Q: How can an antibody grip a site where acidic side chains lie among histidines, aromatic rings and exposed hydrophobic groups? The target is a head decoration protein from Enterobacteriaceae.

Target: MSFFENYGQTFSGRRGYVRDTVVAYVSDGVKQDELVKLSAAIPADLPVGSVVDTTGTLITTAADADYVVVEFAKAGSTAIVVANPYHTILKKSGLITNGVDVNSVVEQLQALHHSFADFATVALRTT

Starting Fv: VH: QVQLQQSGPRLVRPSQTLSLTCAISGDSISKRHNVWSWIRQSPSRGLEWLGRTYYQSEWDNDYAVSVKSRITVNPDTSRNQFTLQLNSVTPEDTALYYCARLGGDKKDNQYDYWGQGTLVTVSS VL: QSALTQPASVSGSPGQSITISCTGTSSNIGSNNLVTWYQQHPDKAPKVLLYYVSRRASGVSSRFSGSKSGNTASLTISGLQAEDQADYHCSSYDLFSRWVFGGGTKLTVL

Predicted structure:
């Protein structure tokens, strides 16, 4: 039993469960995340799938959608971990849109280069 | 207003490296959500996306599978420009080469600004 | 071969409506709304007409409209005018190939 098997469930397994709520596929396991440093502390806990603006605040309109949170962020945090749009394919069903229409949020996120698997069945290529 | 100005040689010999430069004015190459790409056009293949460079906490690239082994796209932040290098060219690489920005004022995920185009001929 | 299929040419008379098709697959046009139409006049770079299937770029006439159904996107030009004579390209986003283009359609206004 490797070190990662004993600690992997604590570190990667829980991240896998929570992350898999909103992340379908990655094209690069190292580059899948972006750490965003914020000028002010986030005002609320951000579960995985939370859609926030550039300040880490839950959106109130689709036009404000910028980041998708991929690791739980505790209120008071000054950094959040979000999906890298160039290396992730997201699940529409995993988005937390704060009551904003999910289709409008998806359109905005796609304009920011996010990709979604929820639109159709896609066979990934092995190359 | 955003403008993309291309430069580089128009004639390249087979097996050599094709190099083109795209200078950006009215925008910053390192602005988040701006994606800087090379696209070529030929009568037989039409428009063909070749690759991109972008800044997302660090610089990164993606390349079309068809050229991935031969292509490099490099940003130059000090000159606000980016380059294309395509190694080991053949006559099939003869095309009109464009640089383009993916984005827009609302980051609308379309190629909204294009360079003037550079017709590159690969011939002995 | 282009990843998206367009007719090579189409023609129409002034005042007529014409439609240009763009057929892809379930992995591009069928999977997302990132369909863009470009107009290209001779010796000019492509210019965005429509994006997100049907949204007109700034300054584009309401004579240009777009739609999609299944794996096929369509550009419709109503009230055809002489200045509409150009090449028209569609594009989409493929989860594997990234940006893909149609082969282009030459529109002739008679």
């Amino acid at each position: 039993m490797s070190f990662f098997e004993n600690y992997g469930q604590t570190f990667s397994g829980r991240r896998g469960y929570v992350r898999d709520t909103v992340v379908a596929y990655v094209s690069d396991g190292v580059k899948q995340d972006e750490l965003v440093k914020l000028s002010a502390a986030i005002p609320a806990d951000l579960p995985v799938g939370s859609v926030v603006d550039t300040t880490g605040t839950l959106i109130t309109t689709a036009a404000d959608a910028d980041y998708v949170v991929v690791e739980f962020a505790k209120a008071g945090s000054t950094a959040i971990v979000v999906a890298n749009p160039y290396h992730t394919i997201l699940k529409k069903s995993g988005l937390i849109t704060n009551g904003v229409d999910v289709n409008s949020v998806v359109e905005q996120l796609q304009a920011l280069h996010h990709s979604f698997a929820d639109f159709a069945t896609v066979a990934l290529r092995t190359t | 207003q955003v403008q993309l100005q291309q430069s580089g040689p128009r004639l390249v010999r087979p097996s050599q490296t094709l190099s083109l430069t795209c200078a950006i004015s009215g925008d910053s190459i390192s602005k988040r959500h701006n994606v800087w790409s090379w696209i070529r056009q030929s009568p037989s293949r039409g428009l063909e996306w070749l690759g991109r460079t972008y800044y997302q906490s660090e610089w990164d690239n993606d390349y079309a599978v068809s050229v991935k082994s031969r292509i490099t796209v490099n940003p130059d932040t000090s000159r606000n420009q980016f380059t294309l290098q395509l190694n080991s060219v053949t006559p099939e690489d003869t095309a009109l080469y464009y640089c383009a920005r993916l984005g827009g004022d609302k980051k609308d995920n379309q190629y909204d600004y294009w360079g003037q185009g550079t017709l590159v001929t690969v011939s002995s | 071969q282009s990843a998206l299929t367009q007719p090579a040419s189409v023609s129409g008379s002034p005042g007529q409506s014409i439609t240009i098709s763009c057929t892809g697959t379930s992995s591009n046009i069928g999977s997302n709304n990132l369909v863009t139409w470009y107009q290209q006049h001779p010796d000019k770079a492509p210019k965005v007409l429509l994006y997100y299937v049907s949204r007109r770029a700034s300054g584009v006439s309401s004579r240009f409209s777009g739609s999609k159904s299944g794996n096929t996107a369509s550009l419709t030009i109503s009230g055809l005018q002489a200045e509409d004579q150009a090449d028209y390209h569609c594009s989409s986003y493929d989860l594997f190939s990234r940006w893909v283009f149609g082969g282009g359609t030459k529109l002739t206004v008679l």

A: It has to cover nonpolar surface while offering partners to polar groups that lose their water. None of these antibodies has been made or assayed; structures and binding effects alike are predictions. Numbering is sequential along each chain, with no antibody scheme.

Q: What does light-chain L95F, in CDR-L3, do?

A: The modelled interface improves greatly, and this mutant becomes the incumbent, the design to beat. Leucine rests against target I89 alone, whereas phenylalanine also reaches Y25, S27, H87, T88 and S115. Its broad ring probably covers this partly aromatic patch better. Light-chain F96 also gains contact with target Y25.

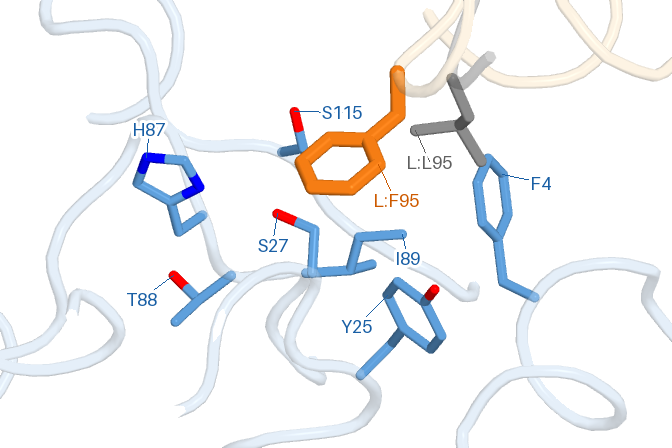
Light-chain L95F, old side chain gray and new orange, with target residues including Y25, H87 and I89 in blue. Only one of the repeated predictions is pictured each time, with dashes for its possible hydrogen bonds; the discussion ignores those that don't recur across predictions.

Q: And nearby light-chain S97G?

A: Predicted binding is much weaker. Serine has no lasting contact, and glycine only grazes target S27, Y86 and H87. The antibody shifts, parting heavy-chain V35 from target H113. Glycine may make the loop too flexible.

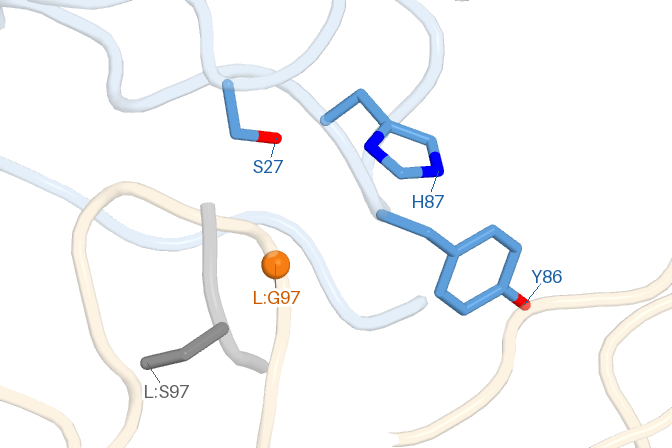
Light-chain S97G with target S27, Y86 and H87.

Q: What about heavy-chain K106R, in CDR-H3?

A: Predicted binding is essentially unchanged, so lysine stays. Neither basic side chain steadily engages the target here.

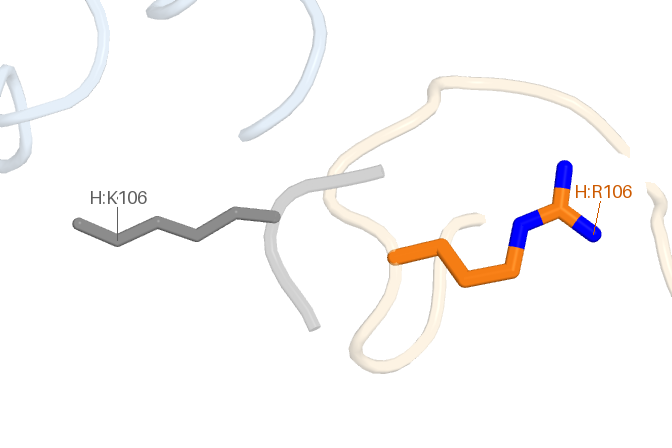
Heavy-chain K106R, with no target residue close enough to draw.

Q: And the reverse exchange, light-chain R55K, in CDR-L2?

A: The modelled interface holds level, and the incumbent stands. Both residues form a salt bridge with target E107, suggesting that either positive group serves.

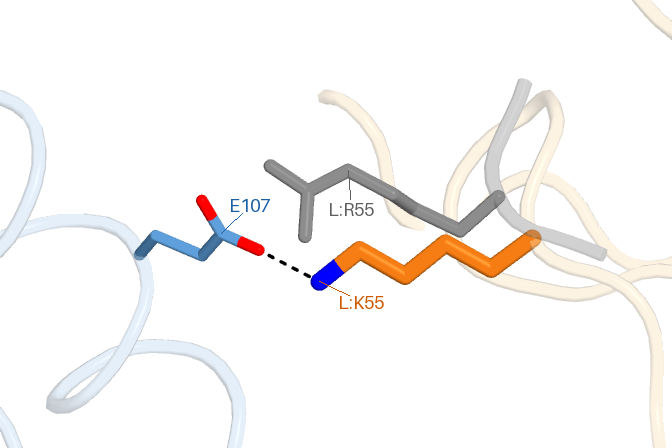
Light-chain R55K with target E107.

Q: How does heavy-chain Y111I, in CDR-H3, fare?

A: It is predicted to bind about as well and is not kept. Neither residue maintains a target contact. Elsewhere, changes may cancel: heavy-chain K106 gains a salt bridge to target D66, while heavy-chain N109 loses hydrogen bonds to target Q110 and H113.

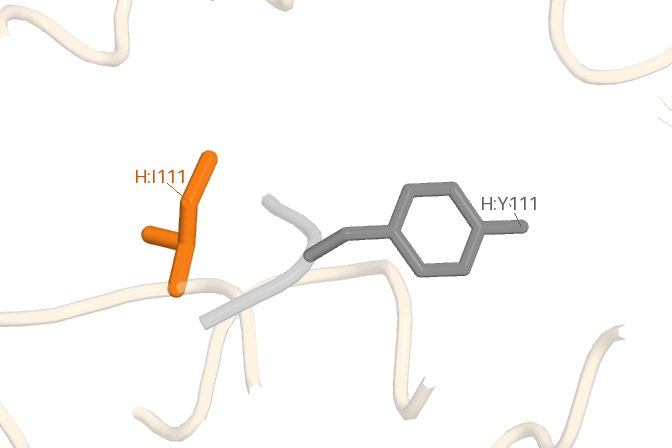
Heavy-chain Y111I, with no target residue in drawing range.

Q: What happens with heavy-chain R32V, in CDR-H1?

A: This mutant is predicted to bind more weakly. Arginine forms salt bridges with target E34 and D66 and lies against Y67. Valine, short and uncharged, keeps none of this, which probably explains the loss.

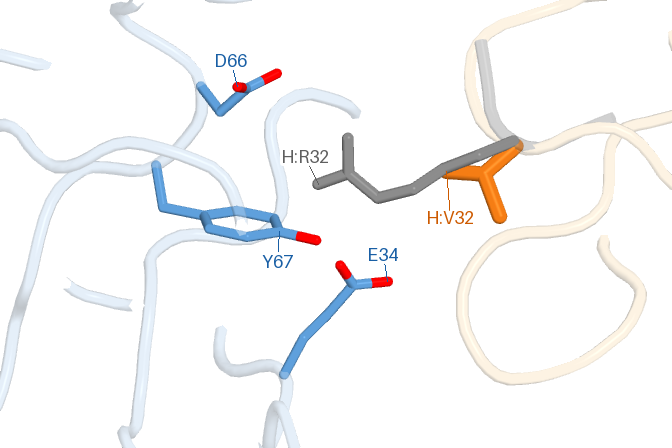
Heavy-chain R32V with target E34, D66 and Y67.

Q: And heavy-chain D112S, in CDR-H3?

A: Tighter binding is predicted, making it the incumbent. Neither aspartate nor serine holds onto the target, so the effect looks indirect. The antibody repositions: the light-chain S31 backbone hydrogen-bonds to target Q110, and light-chain N33 to target E107, while heavy-chain L102 and N109 release target H113. The contacts do not reveal why it moves.

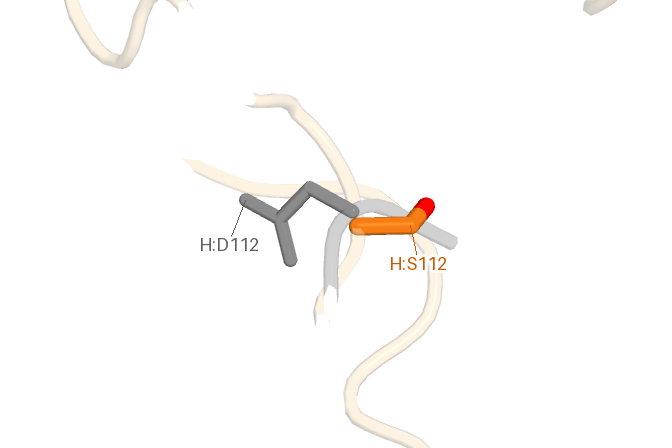
Heavy-chain D112S, with no target residue near enough to show.

Q: What of light-chain D94E, in CDR-L3?

A: Predicted binding hardly changes, and aspartate stays. It has no stable contact, and the longer glutamate merely brushes target S115. The antibody shifts, trading contacts elsewhere without evident benefit.

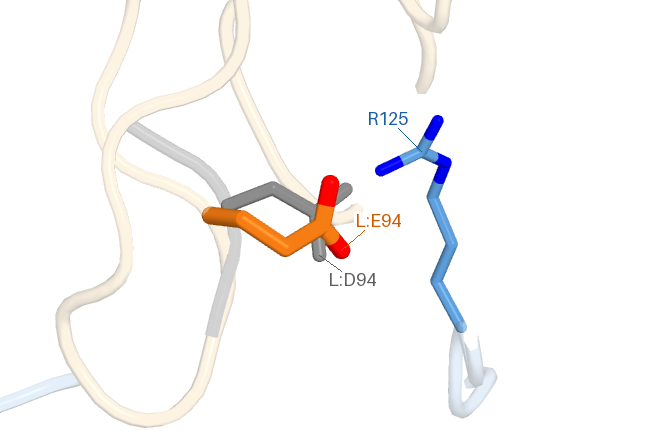
Light-chain D94E with target R125.

Q: And light-chain F96W, in the same loop?

A: The modelled interface deteriorates. Phenylalanine sits against target Y25 and I89. Tryptophan keeps I89 but leaves Y25 for V122, A123 and R125, and light-chain F95 loses target Y86. The larger ring may fit poorly despite reaching farther.

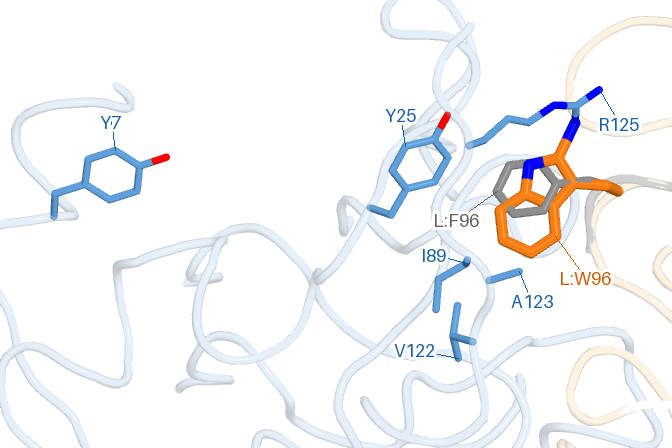
Light-chain F96W with target residues including Y25, I89, V122 and R125.

Q: What does light-chain N32I do in CDR-L1?

A: It is predicted to bind far more weakly. Asparagine only skims target Q110 and F119, as isoleucine does F116. However, the antibody moves, and the flanking light-chain S31 and N33 lose their hydrogen bonds to target Q110 and E107.

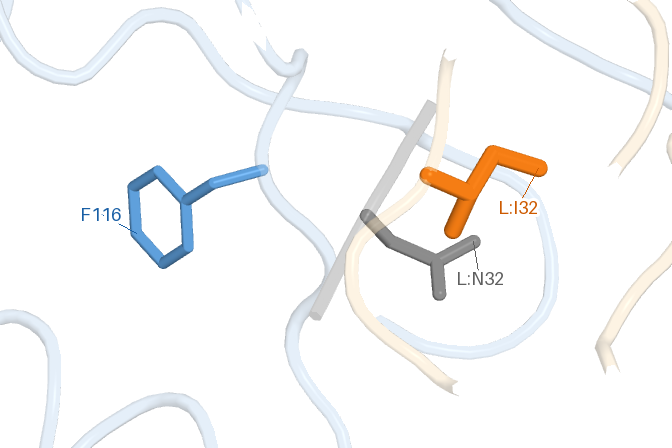
Light-chain N32I with target F116.

Q: And the smaller valine, light-chain N32V?

A: Again the modelled interface deteriorates sharply. Valine settles against target I89, but the antibody shifts and the same hydrogen bonds disappear. Both replacements are hydrophobic and beta-branched, so asparagine may support a loop shape that neither can.

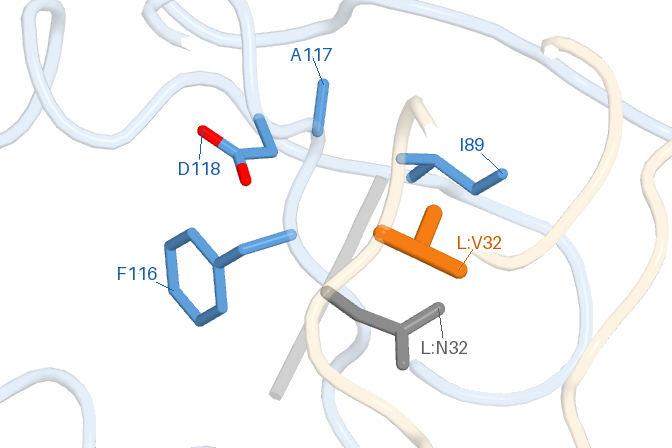
Light-chain N32V with target I89, F116, A117 and D118.

Q: How about heavy-chain R32G?

A: Much weaker binding is predicted. Like valine, glycine gives up arginine's contacts with target E34, D66 and Y67. Here the antibody also shifts, losing the light-chain S31 and N33 hydrogen bonds. Added flexibility may compound the missing charge.

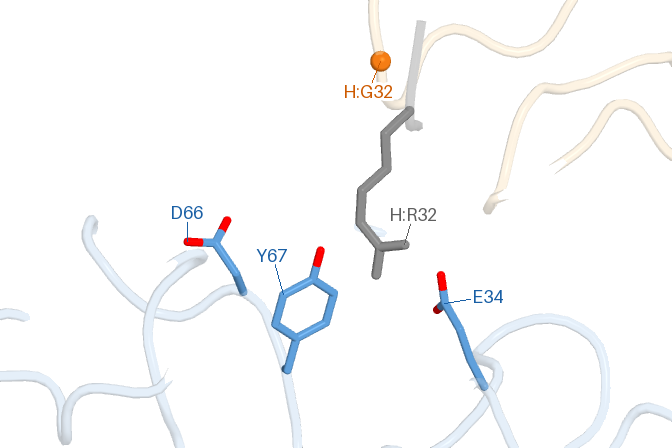
Heavy-chain R32G with target E34, D66 and Y67.

Q: And light-chain Y93R, in CDR-L3?

A: This mutant is predicted to bind more tightly and becomes the incumbent. Tyrosine scarcely reaches target S115, whereas arginine, a long, flexible donor, hydrogen-bonds to the backbone of target Q110. Light-chain F96 also gains target S27, Y86 and H87. Together these apparently outweigh losses that include the bond from light-chain N33 to target E107.

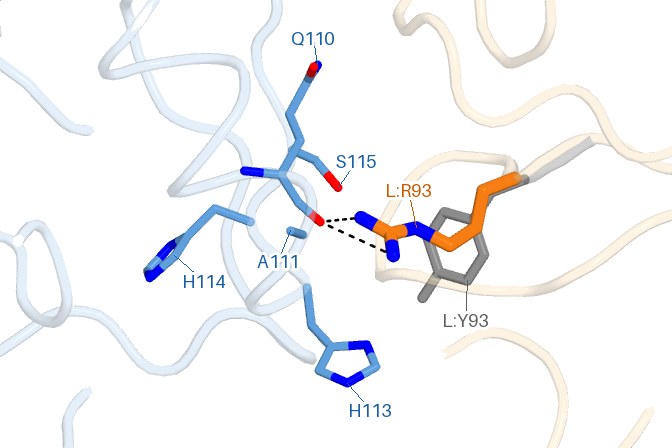
Light-chain Y93R with target Q110, A111, H113, H114 and S115.

Q: What does light-chain S31L, in CDR-L1, bring?

A: The modelled interface deteriorates badly. Serine's backbone bonds to target Q110; leucine instead leans on target I89 and bonds backbone to backbone with D118. Its hydrophobic side chain may favor the displaced arrangement, in which light-chain R93 and heavy-chain Q56 lose their hydrogen bonds to target Q110 and E34, respectively.

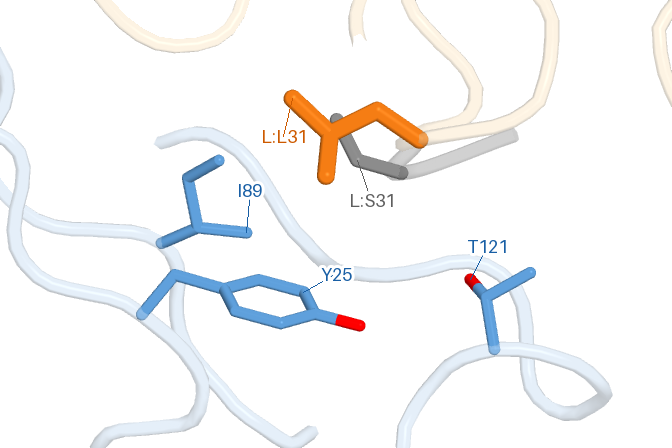
Light-chain S31L with target Y25, I89 and T121.

Q: And light-chain F96L?

A: Predicted binding is much the same, so phenylalanine stays. Leucine gives up target Y25 and S27 but still covers Y86 through I89 and keeps the backbone hydrogen bond to S115. A ring seems dispensable in this setting.

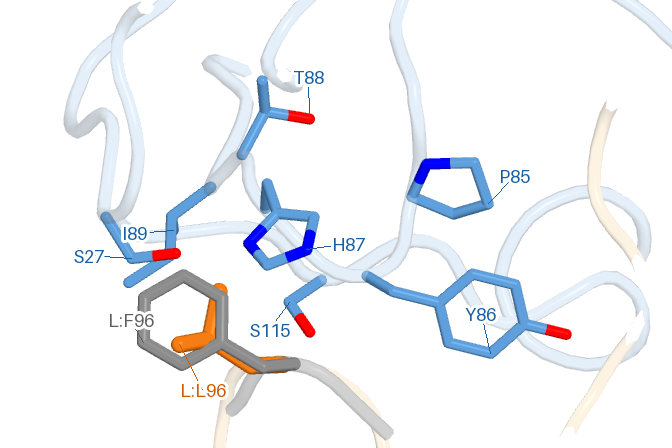
Light-chain F96L with target residues including Y86, H87, I89 and S115.

Q: Which design comes out best?

A: The one combining the substitutions light-chain L95F, heavy-chain D112S and light-chain Y93R, which is predicted to bind far more tightly than the start.

Its sequences: VH: QVQLQQSGPRLVRPSQTLSLTCAISGDSISKRHNVWSWIRQSPSRGLEWLGRTYYQSEWDNDYAVSVKSRITVNPDTSRNQFTLQLNSVTPEDTALYYCARLGGDKKDNQYSYWGQGTLVTVSS VL: QSALTQPASVSGSPGQSITISCTGTSSNIGSNNLVTWYQQHPDKAPKVLLYYVSRRASGVSSRFSGSKSGNTASLTISGLQAEDQADYHCSSRDFFSRWVFGGGTKLTVL

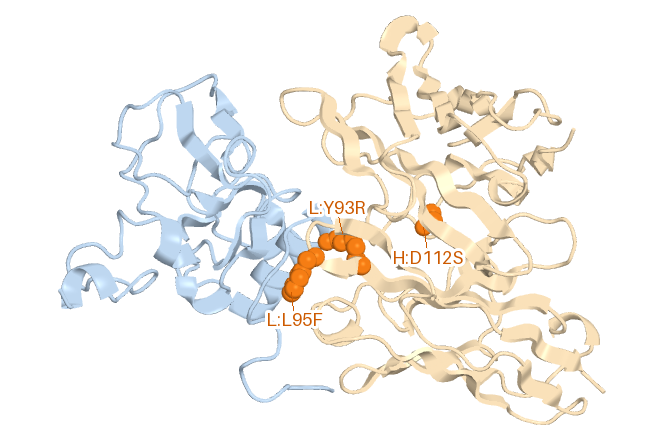
The whole final complex, target pale blue and binder pale orange, with side chains that differ from the start as orange spheres.

Q: So what does this target want from a binder?

A: The predictions favor hydrophobic cover over target Y25 and Y86 through I89, supplied by light-chain positions 95 and 96. Phenylalanine is preferred to leucine at 95, although it ends up touching only target I89. Light-chain F96 then covers most of the patch, and leucine serves about equally there.

Around that patch, they favor heavy-chain R32 beside target E34 and Y67, and hydrogen bonds to target Q110 from light-chain R93 and the light-chain S31 backbone. Heavy-chain Q56 and S57 bond to target E34, and heavy-chain D60 and K106 pair with target K31 and E107, though no mutant isolates those contacts. Away from direct contact, serine is preferred to aspartate at heavy-chain 112.

They disfavor valine or glycine at heavy-chain 32 and, in the light chain, tryptophan at 96, glycine at 97, and branched hydrophobic replacements for the small, polar S31 and N32.